# A nanobody against pyrimidine/purine nucleoside phosphorylase

The surface we are covering on pyrimidine/purine nucleoside phosphorylase is mostly beta strand, with aromatic side chains, accessible backbone and glutamates in the adjoining loops. Every structure and outcome here is computed, and none comes from an experiment.

Here is the target: MLAHKTYFEGKVQSVGFERNGRRATVGVVDAGEFHFGTEAAERMTVVSGELWAKLPGESAWRAFPAGTTFEVPAKSGFDVKASVPAAYLCEFL

And here is the starting nanobody: EVQLVESGGGVVQPGGSLRLSCAASGFTFENYVMSWVRQAPGKGPEWVSAILPSSLTGYYADSVKGRFTISRDNSKNTLYLQMNSLRPEDTALYYCAKDYGAHYDPFGEISSQGTLVTVSS

Folding the sequences together gives this model.
């Protein structure tokens, strides 16, 4: 069954599923700033729009337009921001 | 071991103010979203507010927006909730929580004790 979740006043929403035995989510981030924790390592692929992310150990924001991917290690997290809604695929590694 | 200790609750009249505090230990406080959750008598838990770790952006339930202000002091591992214009419906046991953010339940690590807020005339 698909798992719908909302976060941060509904400004981040995701639908979880499983593919080839691994968890994944597709989600949308509305305009604003948010935080994603990574208990498991994650691979984030931006599907539509643009996400800015502040990755672990980095002091600067990096831009990730649609079609780009970044990874974050387990037991960590990353900040995101968007100026307009952006869609992503998150794969749990 | 994660430990969260709430304080600052009490009895106030409607329209009054209280400031709640939460002392955190056992984790790198500055890396996590922190949240306030409350549970009124006979009801399930209700998320109240969350604050981001680095930008310090606060998010609020509609029921408290404009009246409550979440803040944190990362150098002291302390989370705060300034509650103004209190109403009887704000009466609840208030808990702070270590919140992992998106993809995780905002009730992830909640203290078992909480601090009681009673708003009554």
């Amino acid at each position: 069954m698909l798992a719908h979740k909302t976060y941060f006043e509904g400004k981040v929403q995701s639908v979880g599923f499983e593919r080839n035995g691994r968890r994944a989510t597709v989600g949308v981030v509305d305009a604003g700033e948010f935080h994603f924790g990574t208990e498991a390592a994650e691979r984030m692929t931006v599907v539509s729009g643009e996400l800015w992310a502040k990755l672990p150990g980095e002091s600067a924001w990096r831009a990730f337009p649609a079609g780009t991917t970044f990874e974050v290690p387990a037991k960590s997290g990353f900040d995101v921001k968007a100026s307009v809604p952006a869609a992503y695929l998150c794969e749990f590694l | 071991e994660v430990q969260l200790v709430e304080s600052g609750g009490g009895v106030v009249q409607p329209g009054g103010s209280l400031r709640l505090s939460c002392a955190a230990s056992g984790f790198t406080f500055e890396n996590y979203v922190m949240s306030w959750v409350r549970q009124a008598p006979g009801k399930g838990p209700e998320w109240v507010s969350a604050i981001l770790p680095s930008s310090l952006t606060g998010y609020y339930a509609d029921s408290v927006k404009g009246r409550f202000t979440i803040s944190r002091d990362n150098s002291k591992n302390t989370l705060y909730l300034q509650m103004n214009s209190l109403r009887p419906e704000d009466t609840a046991l208030y808990y702070c929580a270590k919140d992992y953010g998106a993809h995780y339940d905002p009730f992830g690590e909640i203290s078992s004790q909480g601090t009681l807020v009673t708003v009554s005339s």

Numbering runs sequentially along each chain, without an antibody scheme. Binder residues 52 to 65 meet target F8, E9, E33 and F34, while the binder's long third loop, around 100 to 104, lies along target H35 to E39 and reaches Y7. Each mutant is built on the best design so far, the current lead.

## The long loop

We begin with Y104W. The binder's tyrosine rests against target G37 and E39 and hydrogen-bonds to the E39 backbone. This mutant is a poorer predicted binder. Tryptophan still touches E39 but loses that bond and the G37 contact, suggesting that extra ring area cannot replace them.

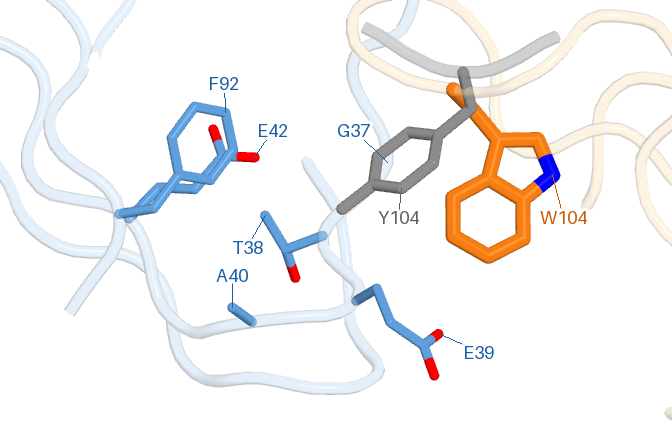
Y104W, with the old side chain gray, the new one orange, and target residues including G37 and E39 blue. Only one of the repeated predictions is pictured each time, with dashes for its possible hydrogen bonds; the text goes by what most predictions agree on, which may be fewer bonds.

Next is A102N. The alanine touches target Y7 and F36 and pairs its backbone with H35. We get a poorer predicted binder. Asparagine reaches target V12 and bonds to Y88, but the backbone pairing disappears and binder H103 loses Y88. The larger side chain probably displaces its neighbours.

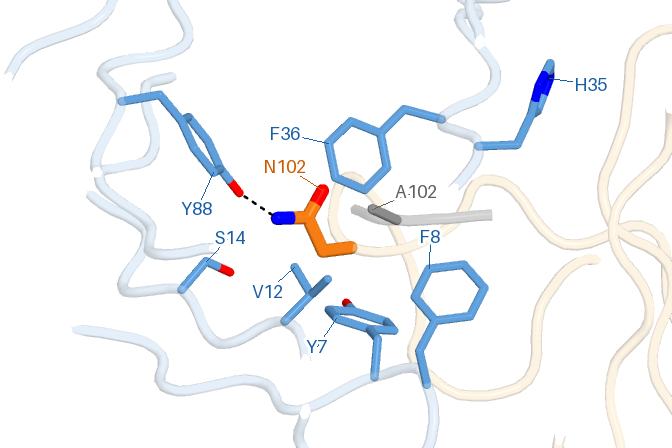
A102N among target Y7, V12, F36 and Y88.

Now take V33Q with Y104L. The valine touches target H35, and the tyrosine holds G37 and E39. The pair makes a far poorer predicted binder. It has no reliable placement on the target, so we cannot trace the damage to either change.

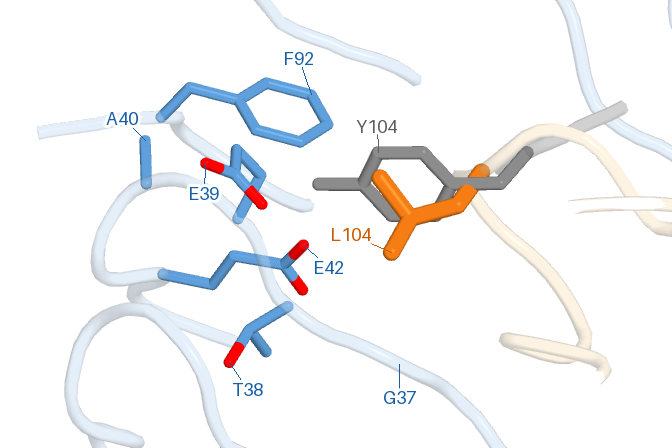
Y104L near target G37 and E39.

## The patch around target F8 and F34

Y59F removes a hydroxyl from a binder ring that touches target F8, E9, K11 and F34 and bonds to the E33 backbone. The result is a better predicted binder, and it becomes the current lead. Phenylalanine keeps F8, E9 and F34, giving up K11 and the hydrogen bond. Perhaps that bond does not repay the cost of taking a hydroxyl out of water.

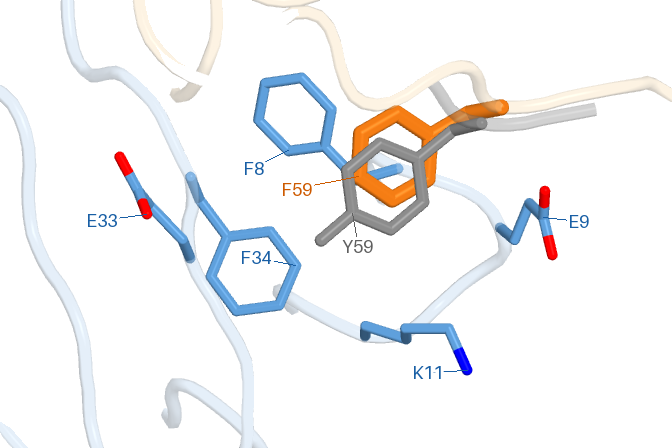
Y59F beside target F8, E9, E33 and F34.

## Along target H35 to E39

We next combine Y100M and F107G. Binder Y100 pairs its backbone with target G37 and leans on E39, while binder F107 has no lasting target contact. This is a better predicted binder, and both changes carry forward. Methionine keeps the pairing and settles against target G37 and T38, and the glycine stays out of contact. A flexible chain may follow this strand more closely, though either change could supply the gain.

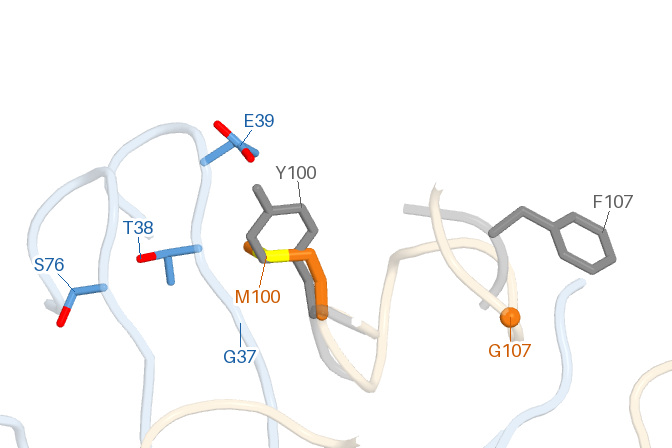
Y100M and F107G, with target G37, T38 and E39.

S54Y comes with A102I. The serine bonds to target D79, and the alanine sits against Y7 and F36 while bonding to H35. Here we have a far poorer predicted binder, with no dependable pose. Both replacements are bulkier, so crowding is plausible at either site.

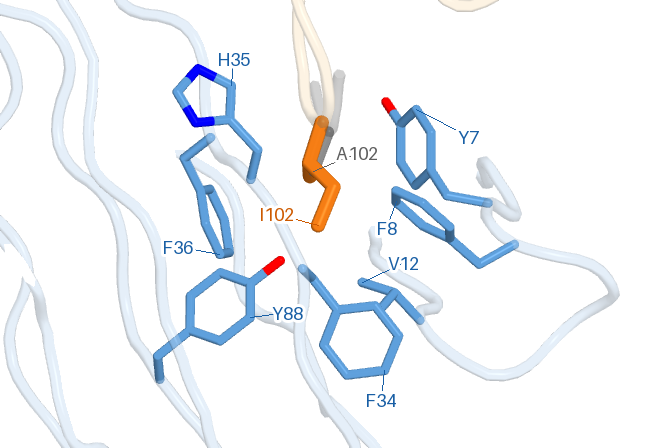
A102I among target Y7, H35 and F36.

Consider M100T with A102W, replacing the methionine along target G37 and T38 and the alanine beside Y7 and F36. The mutant is a far poorer predicted binder. Threonine keeps the G37 bond, and tryptophan reaches target E42, M44, F78 and Y88, but the pose shifts and bonds to H35, D79 and T25 vanish. Making room for the big ring may pull the binder out of register.

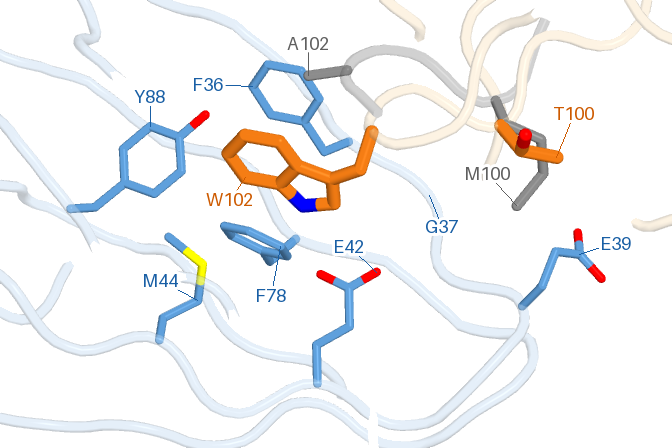
A102W and M100T, with target F36, G37, E42 and F78.

M100Y with P106K returns tyrosine to the position beside target G37 and T38 and replaces a proline that only grazes T6. That gives a far poorer predicted binder. Lysine forms a salt bridge with target E39, but tyrosine retains only the backbone bond, and binder H103 trades its bond to target T25 for one to E42. Lost packing or a looser loop could outweigh the new charge pair.

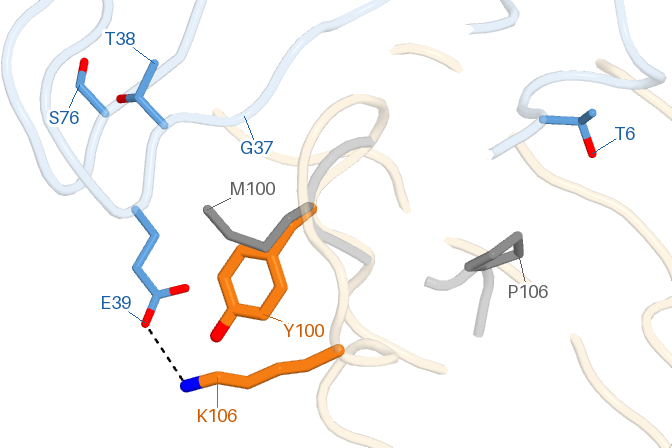
M100Y and P106K near target T6, G37 and E39.

## The hollow by target Y88 and F92, and its surroundings

Now we pair H103A with Y104S. The histidine bonds to target T25 and Y88, touches F36, Y88, C90 and F92, and holds Y7 through its backbone. The tyrosine holds target E39. This mutant is a poorer predicted binder. Alanine keeps only the Y7 bond, serine turns to target K5 and F92, and binder D105 switches its salt bridge from target K5 to R23. The rearrangement apparently fails to make up for the missing rings.

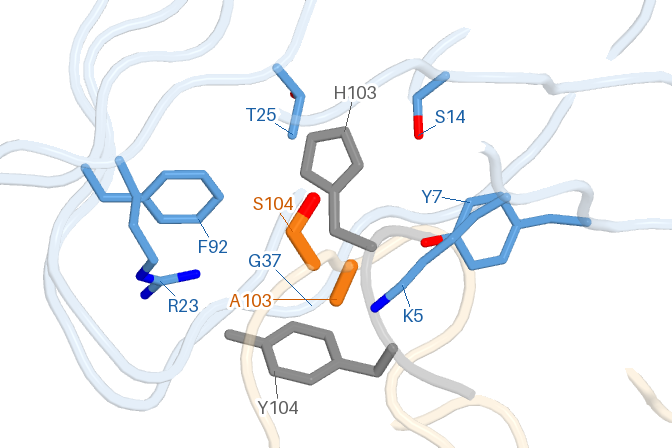
H103A and Y104S, with target K5, Y7, R23 and F92.

P53H and M100N replace a proline touching target H35 and the methionine along G37 and T38. Together they yield a far poorer predicted binder. No trustworthy pose emerges, so contacts cannot tell us why.

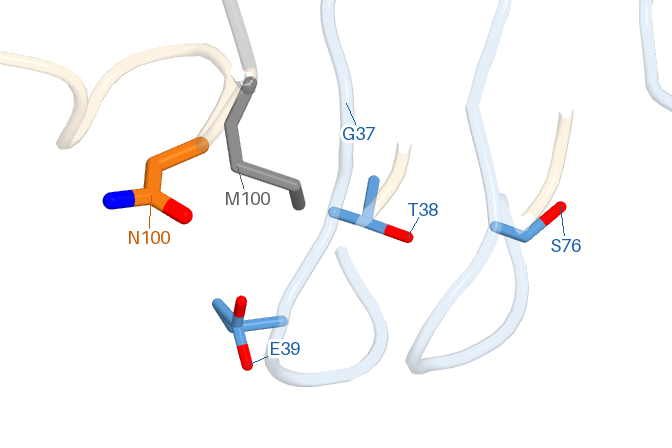
M100N beside target G37, T38 and E39.

What about H103M alone, replacing the histidine that bonds to target T25 and Y88? It is a far poorer predicted binder, and its position on the target is uncertain. Methionine cannot reproduce those bonds yet still needs room, which may be an awkward combination here.

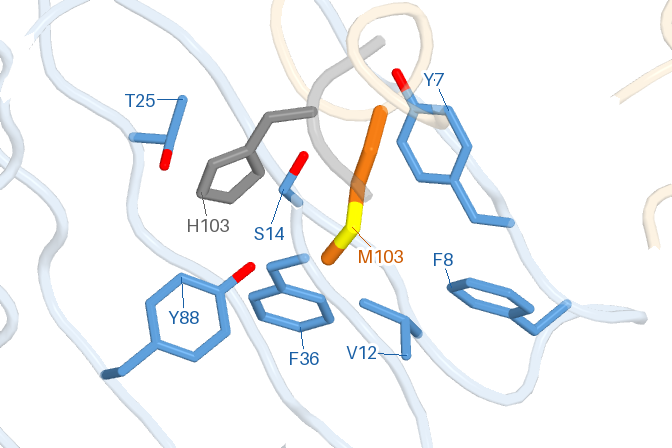
H103M among target Y7, T25, F36 and Y88.

## The rim at target E39, H35 and D79

L56G accompanies Y104R. The leucine has no persistent target partner, and the tyrosine touches target E39 and bonds to its backbone. The outcome is a poorer predicted binder. The glycine makes no contact that lasts, while arginine leaves E39 for target G37, T38 and a salt bridge with E42. Losing E39 may matter, though the glycine could also loosen its own loop.

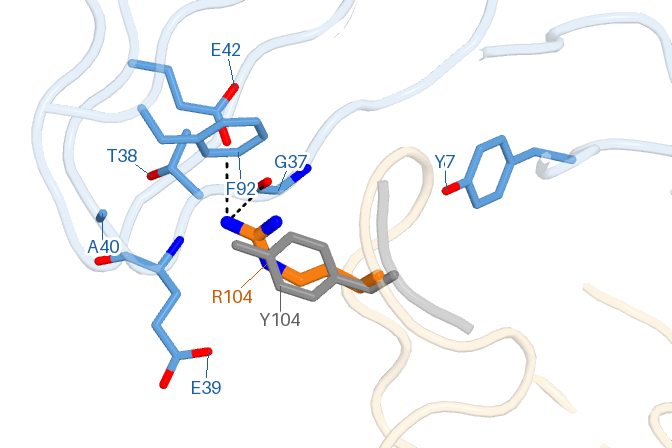
Y104R with target G37, T38, E39 and E42.

With S54N and G101T, we change the serine bonded to target D79 and a glycine that brushes Y7, F8 and H35. This proves a far poorer predicted binder, lacking a convincing pose. Binder position 101 may need glycine's small size or backbone freedom, but the pair does not isolate that.

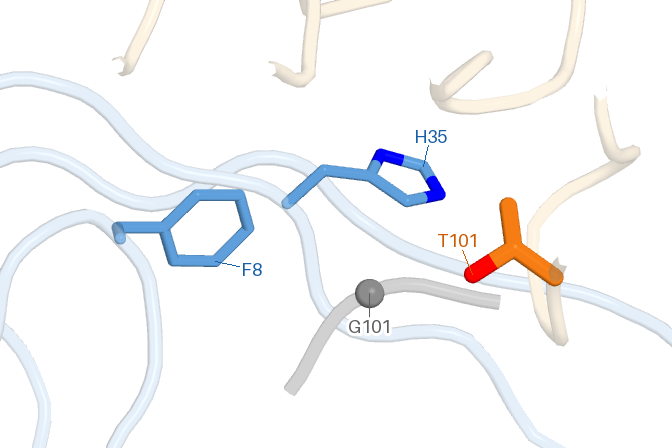
G101T laid onto the earlier design's pose, beside target F8 and H35.

M100L replaces the methionine lying against target G37 and T38. As a predicted binder it is about level with the current lead, so methionine stays. Leucine preserves the G37 backbone bond and touches target E39 instead, suggesting that either aliphatic side chain can serve.

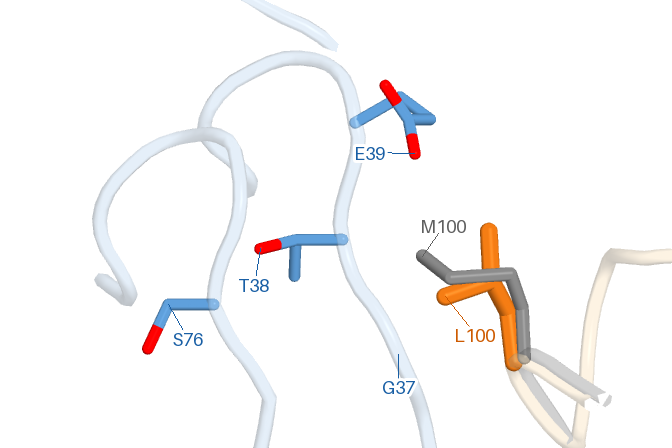
M100L beside target G37, T38 and E39.

## Around target Y7 and F8

F59Y with H103N changes the ring against target F8, E9 and F34 and the histidine in the hollow. We obtain a poorer predicted binder. Tyrosine regains target K11 and E33, while asparagine keeps Y7, T25, F36 and F92 but loses Y88 and C90. Since tyrosine at 59 is already the less favored ring, we cannot pin the decline on asparagine.

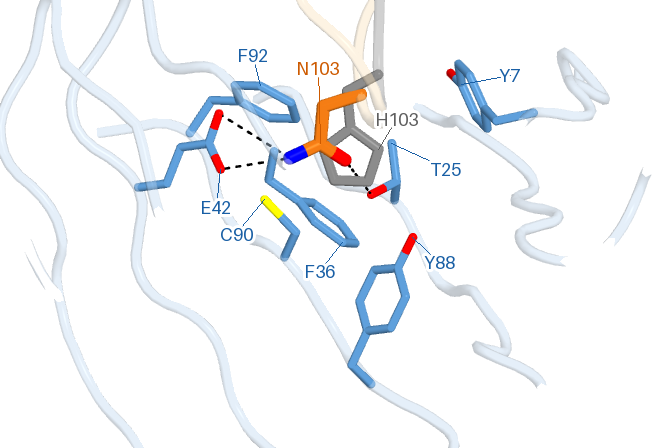
H103N among target T25, F36, Y88 and F92.

Then come H103G and D105E, replacing that same histidine and an aspartate salt-bridged to target K5. This mutant is a better predicted binder, and both changes join the current lead. Glycine's backbone bonds to target Y7 and R23, while glutamate only skims K5 and Y7. Binder N31 and Y104 gain backbone bonds to target H35 and Y7 respectively, as binder S54 and A102 lose their bonds to target D79 and H35. Glycine may let the loop reseat, though its effect is inseparable from glutamate's.

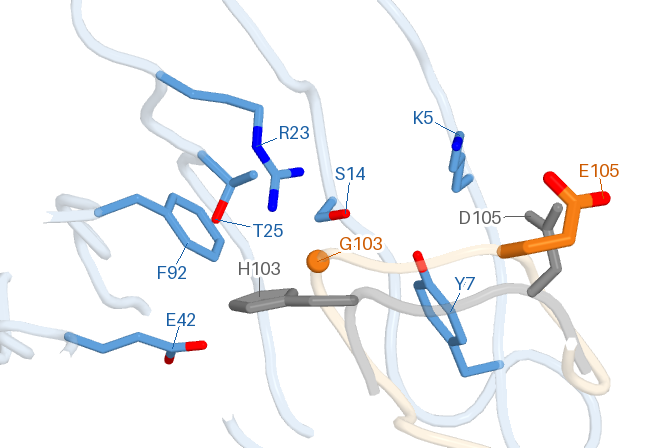
H103G and D105E, with target K5, Y7 and R23.

N31H and V33I alter an asparagine whose backbone bonds to target H35 and a valine now touching F8 and H35. The combination is a poorer predicted binder. Both positions keep their partners, and binder Y104 adds a bond to the target A40 backbone, so the contacts leave this result unexplained.

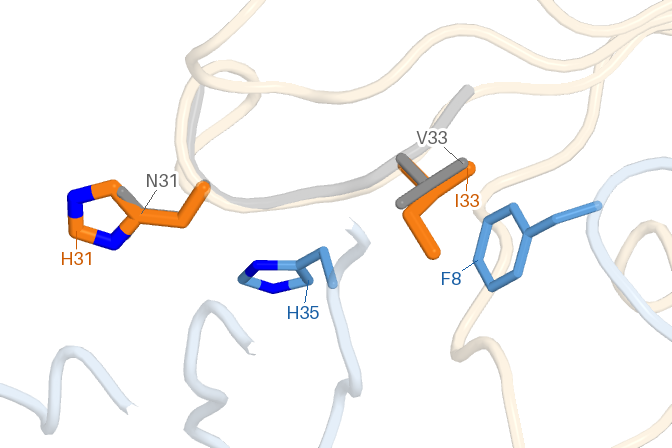
V33I and N31H beside target F8 and H35.

## The whole interface

The best design carries Y59F, Y100M, H103G, D105E and F107G. It is a far better predicted binder than the start, with a confidently modelled interface.

Its sequence is: EVQLVESGGGVVQPGGSLRLSCAASGFTFENYVMSWVRQAPGKGPEWVSAILPSSLTGFYADSVKGRFTISRDNSKNTLYLQMNSLRPEDTALYYCAKDMGAGYEPGGEISSQGTLVTVSS

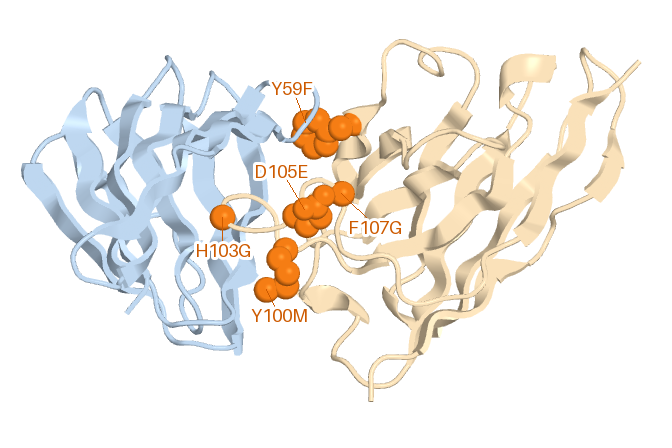
The final complex, with the target pale blue, the binder pale orange and side chains that differ from the start as orange spheres.

So what does this target want? The predictions favor nonpolar cover over target F8, F34 and H35, supplied by binder V33, L52, P53 and F59, with phenylalanine preferred to tyrosine at 59. Alongside, binder K65 and the Y60 backbone hold target E9.

In the binder's long loop, they favor backbone bonds to target G37 and Y7, with methionine or leucine at 100, a small alanine at 102, and tyrosine at 104 to reach the target E39 backbone. Glycine at 103 is favored together with glutamate at 105, and glycine at 107 together with methionine at 100.

They argue against enlarging binder 102, replacing Y104, or putting methionine at 103. Changes at binder 31, 33, 53, 54, 101 and 106 also fare poorly, although only ever in pairs. And a new salt bridge or a longer list of contacts does not by itself make a better predicted binder.